# A Helical Minibinder at the Surface of Ferredoxin

The starting design is a 91-residue minibinder that lays its first and fourth helices against its target, ferredoxin.

Target sequence: MEDKEILIGKYKVKVLRDGCIGAGSCIAVSPAVFKLDENNKAVFVDGAADEAENILMAAQSCPTKAIVVTDTETGKQVWPD

Starting design: SMRRKMRLATVETLIIFKDVAIGQGDPGLKKVIDTIDASIIKLKDAGVSNNEVRRIRSDFRELFGMERKRNRFIADHIQAVIQLLNLLLRA

Modelled complex:
Amino acid sequence: MEDKEILIGKYKVKVLRDGCIGAGSCIAVSPAVFKLDENNKAVFVDGAADEAENILMAAQSCPTKAIVVTDTETGKQVWPD
Amino acid sequence: SMRRKMRLATVETLIIFKDVAIGQGDPGLKKVIDTIDASIIKLKDAGVSNNEVRRIRSDFRELFGMERKRNRFIADHIQAVIQLLNLLLRA
């Protein structure tokens, strides 16, 4: 199964499912974007939307760096850096 | 406020981590569980100082050092807490 990727404002956000341990930190930081599925893996909520700063902090909180954030205005991966 | 957001996110993550640690059924995790409980109490206080947050981070860094070779799954959960405490200190 391919990892899901969505666009939220200027950020393209991807969860690397195999790296996710279900720590829940990304949900705690940005519940407007992330939820845990039935296998305790981070997935996107329907209608995912949050401030760019919150999305970045949610990704930075992930202990396995399973959340990849790319700035679509620059084309650069901003997290992991 | 970003500080309030990160503080409460850390508490929520600690609650999840406590359930994970208990679910391991490992008596060797008692210090981890006790540290989680003490940290939740302190972090629920909106007036918690940065010095107290740094002391909590130091406690979890020590736990990480103990667990990283013994139980990587638990160590990764500790790392999530450390990263949230880092974000809290920058907020």

At the binder's amino end, Met2 touches the target's Glu53 and Met57. Along helix 1, Lys5 hydrogen-bonds to the backbone of target Val29, while Met6, Ala9 and Thr13 cover the target's Ser25, Ala28, Val29 and Met57. Helix 4 runs from the target's loop residues Ile21, Ala23 and Pro63 toward its Ser61 and Met57. Every structure and outcome described here is computed rather than measured.

## Helix 4 and the surface around target Pro63

The first candidate changes histidine 77 to phenylalanine, glutamine 83 to histidine and leucine 84 to aspartate. It is far less likely to bind than the start, by the model. Originally His77 meets target Ile21 and Ala23, Gln83 meets target Ser61, and Leu84 lies against target Ser25 and Ser61. The variant has no reliable placement. Burying a charge in place of leucine is a plausible cause, although the mutations cannot be separated.

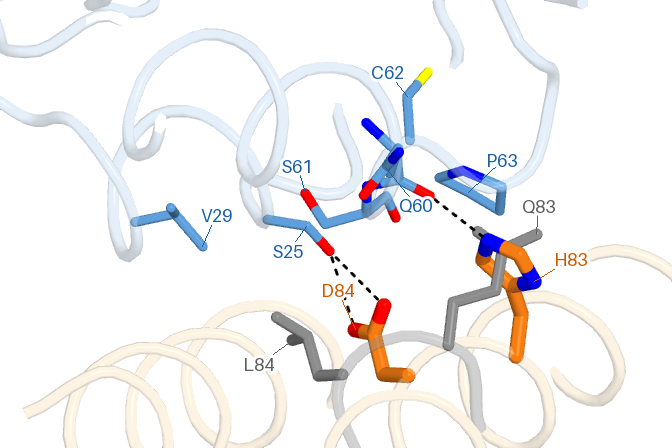
Glutamine 83 to histidine and leucine 84 to aspartate near target Ser25, Ser61 and Pro63, with old side chains gray, new ones orange and target residues blue. Throughout, dashed lines are the polar contacts of just the one model drawn; a bond that most other predictions lack is treated as absent in the text.

With the start still the current lead, alanine 80 to tryptophan is tried alone and underperforms badly in silico. The alanine's methyl group rests against target Pro63, and with an indole there the model cannot settle on a complex. The helix probably lies too close to the target to admit so large a group.

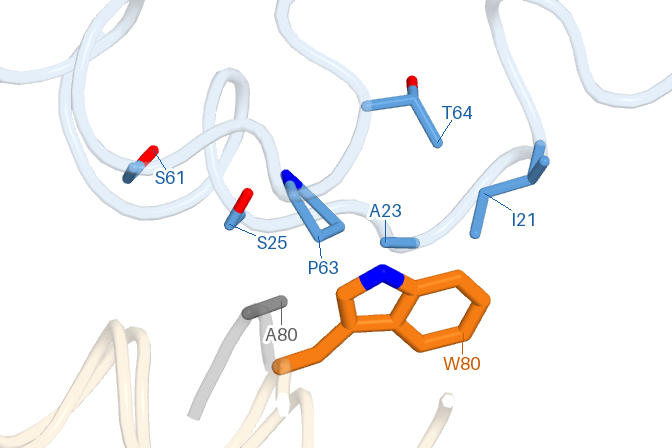
Alanine 80 to tryptophan beside target Ala23, Ser25 and Pro63.

Combining methionine 2 to phenylalanine, alanine 80 to leucine and glutamine 83 to tyrosine gives much weaker predicted binding. The original residues touch target Glu53 and Met57, Pro63, and Ser61 respectively; their replacements yield no trustworthy arrangement. Crowding at binder position 80 may again contribute, though all three side chains grow.

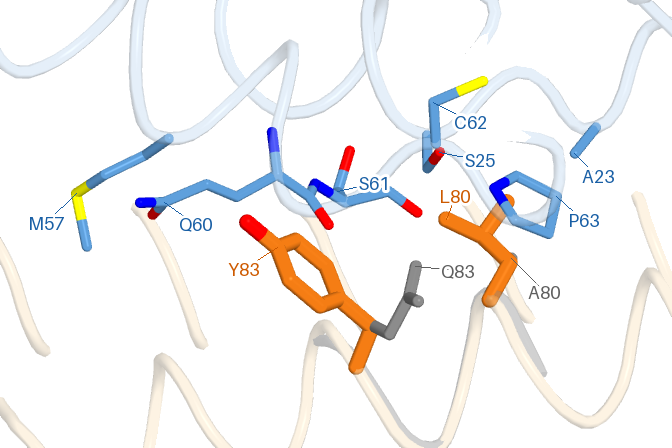
Glutamine 83 to tyrosine and alanine 80 to leucine, overlaid on the lead's pose near target Gln60, Ser61 and Pro63.

Aspartate 76 to phenylalanine makes the design less likely to bind, by the model. The aspartate only grazes target Ile21, Pro63 and Thr64, whereas the ring settles against them. The contacts do not explain the loss, and they show that fuller packing need not mean a better design.

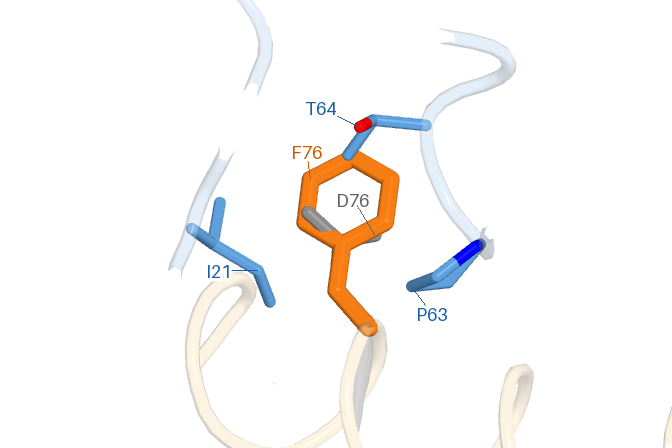
Aspartate 76 to phenylalanine beside target Ile21, Pro63 and Thr64.

## The rim and core of the two-helix face

The next candidate carries glutamate 12 to aspartate, isoleucine 16 to glutamate and alanine 80 to methionine, and is predicted to bind far more weakly. In the lead, Glu12 skims target Ala28 and Ile16 skims the target's Gly22–Gly24 loop. No dependable complex emerges for the variant. Extra bulk against target Pro63 could be responsible, as could added negative charge near an acidic target.

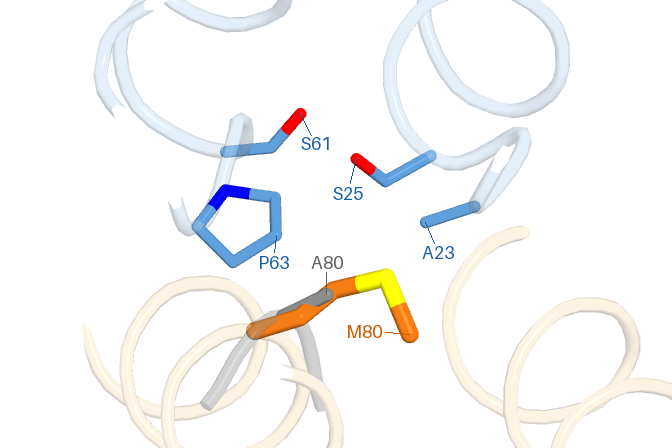
Alanine 80 to methionine near target Ala23, Ser25, Ser61 and Pro63.

Glutamate 12 to tyrosine, aspartate 76 to tyrosine and arginine 90 to lysine come together in a candidate that greatly outperforms the start in silico. It becomes the current lead, and all three mutations carry forward. Tyr12 now lies against target Ala28 and Tyr76 against target Ile21, Pro63 and Thr64, surfaces the acids hardly reached. Lys90 gives up the arginine's glancing contact with target Gln60. Trading carboxylates for rings that cover largely nonpolar patches probably helps, but no single mutation can take the credit.

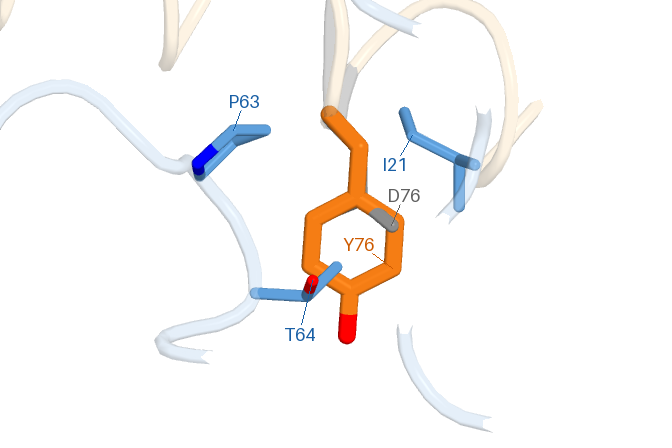
Aspartate 76 to tyrosine beside target Ile21, Pro63 and Thr64.

On this lead, alanine 80 to phenylalanine sharply weakens predicted binding. The close fit of alanine against target Pro63 gives way to an uncertain placement. As with tryptophan, the mutation stands alone, which strengthens the inference that space here is tight.

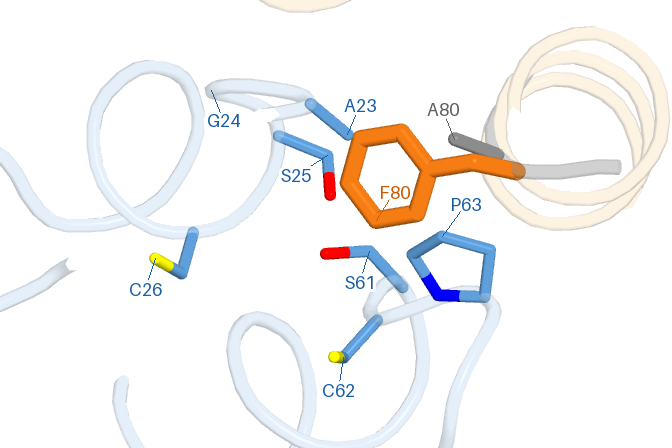
Alanine 80 to phenylalanine, overlaid on the lead's pose near target Ala23, Ser25 and Pro63.

Another candidate joins alanine 9 to tryptophan, alanine 80 to leucine and leucine 84 to tyrosine. The model finds it far less likely to bind. The lead's Ala9 nestles against target Ala28 and Val29, while Ala80 and Leu84 cover target Pro63, Ser25 and Ser61. Enlarging all three may hold the helices off the surface, and no convincing complex forms.

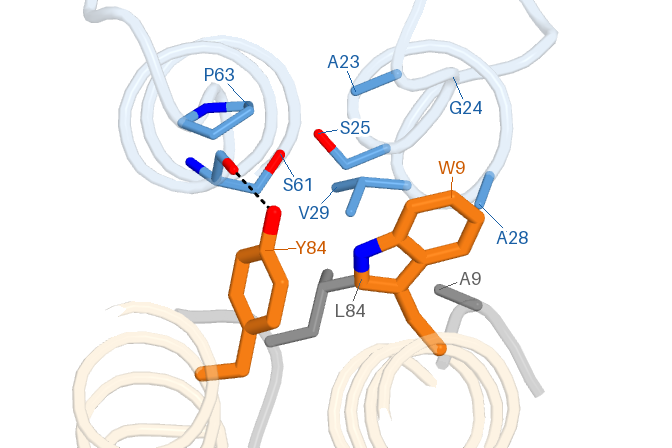
Leucine 84 to tyrosine and alanine 9 to tryptophan near target Ser25, Ala28, Val29 and Ser61.

## Helix 1, the target's Gly22 loop and their surroundings

With isoleucine 16 to histidine, the design is predicted to bind more tightly, and it becomes the current lead. Where isoleucine only brushed the loop, His16 hydrogen-bonds to the backbone of target Gly22 and leans on target Ala23. Binder Phe73 also gains contact with target Ile21. A loop of small residues leaves its backbone accessible, which probably suits a side chain able to donate a hydrogen bond.

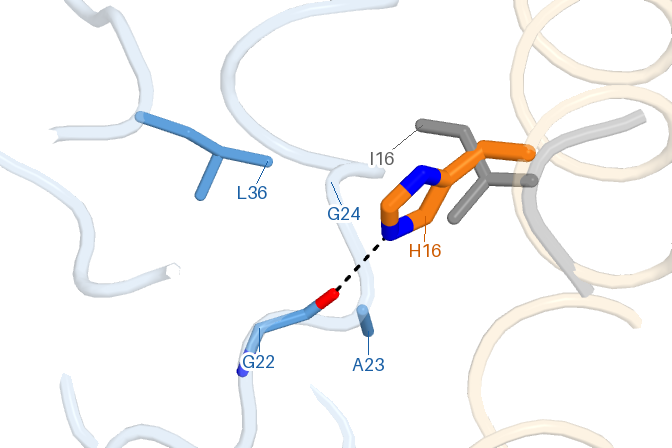
Isoleucine 16 to histidine beside target Gly22, Ala23, Gly24 and Leu36.

Aspartate 34 to lysine, on helix 2, underperforms the new lead in silico. Neither side chain keeps any steady contact with ferredoxin, so the interface offers no explanation.

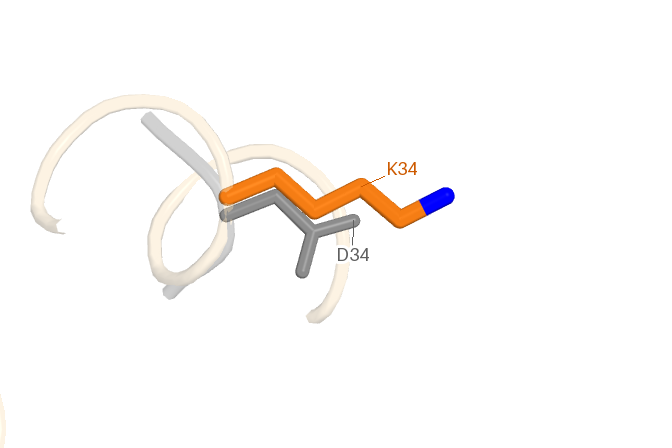
Aspartate 34 to lysine, with no target residue close enough to be drawn.

Tyrosine 12 to isoleucine, alanine 80 to tryptophan and leucine 87 to arginine together make binding much less likely, by the model. The lead uses these positions to touch target Ala28, Pro63, and Met57 and Ser61 respectively, and the variant cannot be placed with confidence. Tryptophan 80 was already damaging alone, so little can be concluded about its companions.

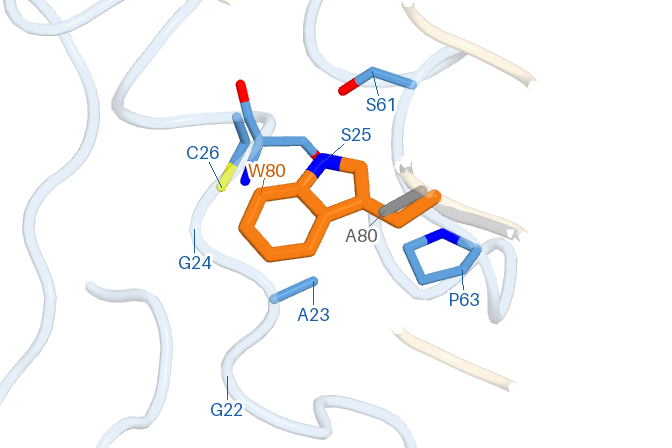
Alanine 80 to tryptophan, overlaid on the lead's pose near target Ala23, Ser25 and Pro63.

For alanine 9 to arginine, alanine 80 to leucine and leucine 84 to alanine, predicted binding is far weaker. Again the complex is left undefined. The larger residues may collide with target Ala28, Val29 and Pro63, while shortening Leu84 would uncover target Ser25 and Ser61.

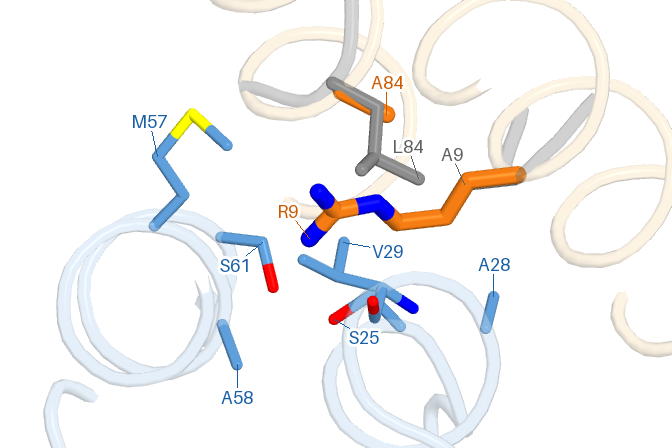
Alanine 9 to arginine and leucine 84 to alanine, overlaid on the lead's pose near target Ser25, Ala28, Val29 and Ser61.

## From target Met57 across to Ile21

A candidate with lysine 5 to leucine, threonine 13 to isoleucine and glutamine 83 to histidine underperforms by a wide margin in silico. Ile13 and His83 still reach target Ser25 and Ser61, but Leu5 loses the lysine's hydrogen bond to target Val29 and its contact with target Asn54. Binder Met6 also parts from target Val29 and Met57, and binder Met2 from target Glu53. The pattern suggests that Lys5 secures this end of the helix, although it is not tested alone.

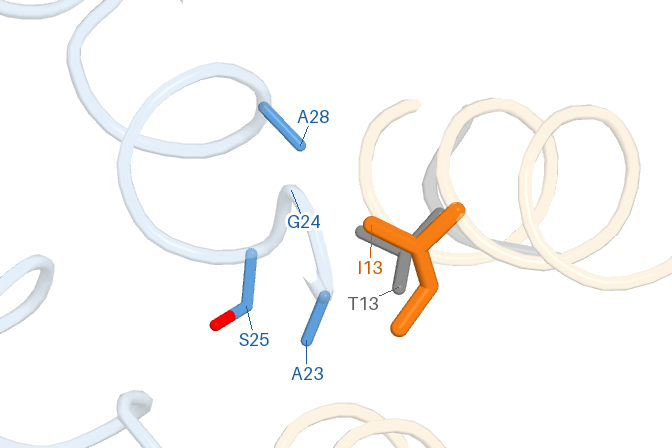
Threonine 13 to isoleucine near target Ala23, Gly24, Ser25 and Ala28.

Changing methionine 2 to asparagine, tyrosine 12 to glutamate and tyrosine 76 to phenylalanine leaves the design far less likely to bind, by the model. Asn2 hydrogen-bonds to target Glu53 but no longer touches target Met57, and Glu12 scarcely reaches target Ala28. Phe76 keeps the tyrosine's neighbors. Lost nonpolar contact at binder positions 2 and 12 may explain the drop, though the missing hydroxyl at 76 could also matter.

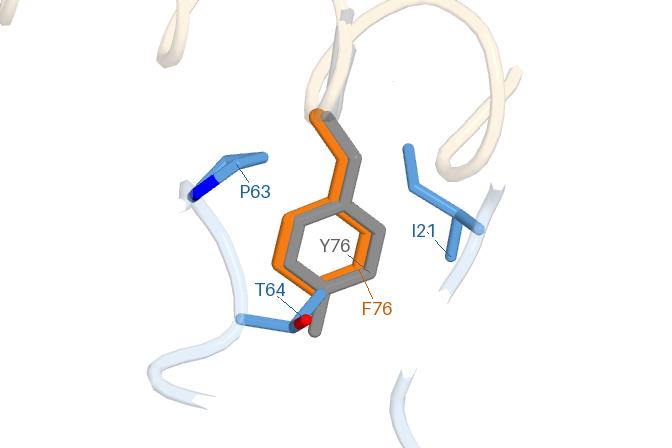
Tyrosine 76 to phenylalanine beside target Ile21, Pro63 and Thr64.

Leucine 87 to tyrosine leaves predicted binding about the same, and the lead keeps its leucine. The tyrosine stays against target Met57 and hydrogen-bonds to its backbone, but leaves target Ser61. Binder Met2, Lys5 and Met6 lose their respective contacts with target Glu53, Asn54 and Val29, so gain and losses may cancel.

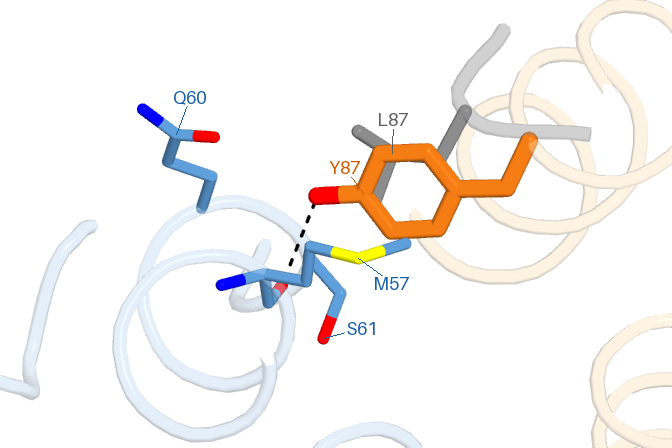
Leucine 87 to tyrosine beside target Met57, Gln60 and Ser61.

Histidine 16 to glutamate is predicted to bind much more weakly. The hydrogen bond to target Gly22 and the contact with target Ala23 disappear, and binder Thr13 lifts from target Ser25. A carboxylate cannot donate a hydrogen bond to a backbone carbonyl and may be repelled, a reading that also fits histidine's advantage over isoleucine.

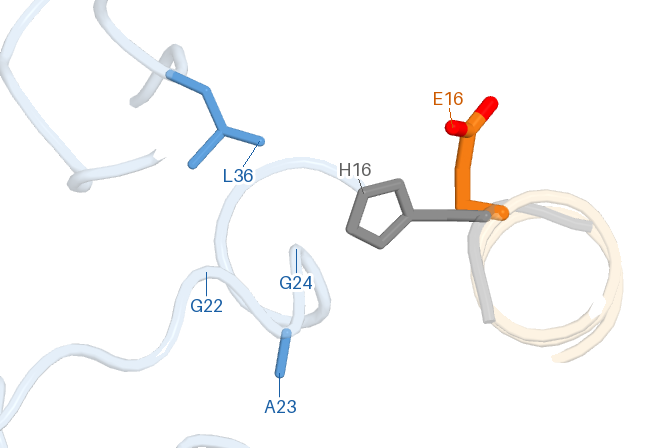
Histidine 16 to glutamate beside target Gly22, Ala23, Gly24 and Leu36.

Alanine 9 to isoleucine, histidine 77 to phenylalanine and glutamine 83 to methionine, taken together, underperform severely in silico. The lead's contacts here, with target Ala28, Val29, Ile21, Ala23 and Ser61, give way to an unreliable placement. A branched side chain at binder position 9 may be too bulky, but the other mutations could share the blame.

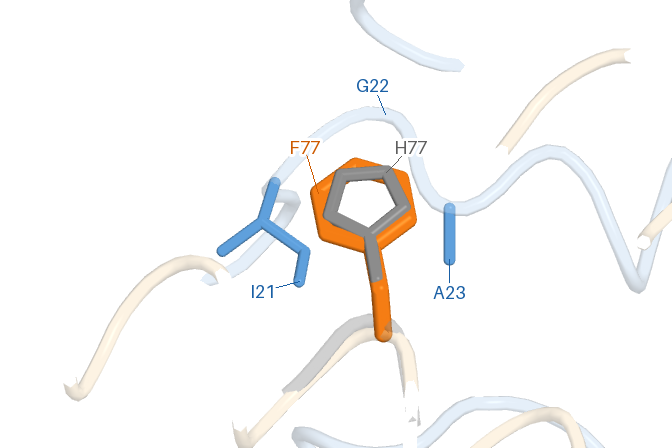
Histidine 77 to phenylalanine near target Ile21, Gly22 and Ala23.

## The whole interface

The best design of the series carries Tyr12, His16, Tyr76 and Lys90. It far outperforms the start in silico, and its interface is modelled with confidence.

Best design: SMRRKMRLATVYTLIHFKDVAIGQGDPGLKKVIDTIDASIIKLKDAGVSNNEVRRIRSDFRELFGMERKRNRFIAYHIQAVIQLLNLLLKA

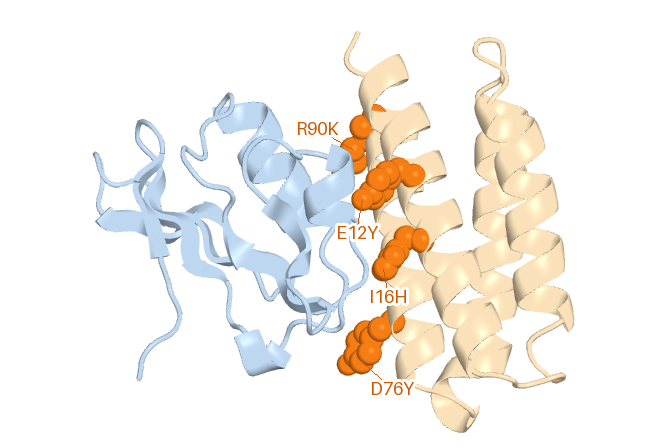
The whole complex, with ferredoxin pale blue, the binder pale orange and the side chains that differ from the start as orange spheres.

The predictions favor two helices lying close to ferredoxin, with small residues at the center. The clearest case is binder Ala80 against target Pro63. Combined mutations suggest, less firmly, keeping the small Ala9, the nonpolar Leu84 and Met2, and Lys5 with its hydrogen bond to target Val29. Binder position 87 accepts leucine or tyrosine against target Met57.

At the rim, the predictions favor histidine at binder position 16, bonded to the backbone of target Gly22, and tyrosines at 12 and 76, supported as a pair, over target Ala28 and the target's Ile21, Pro63 and Thr64 patch. They disfavor bulk at binder position 80, glutamate at 16 and, more mildly, phenylalanine alone at 76 or lysine at 34.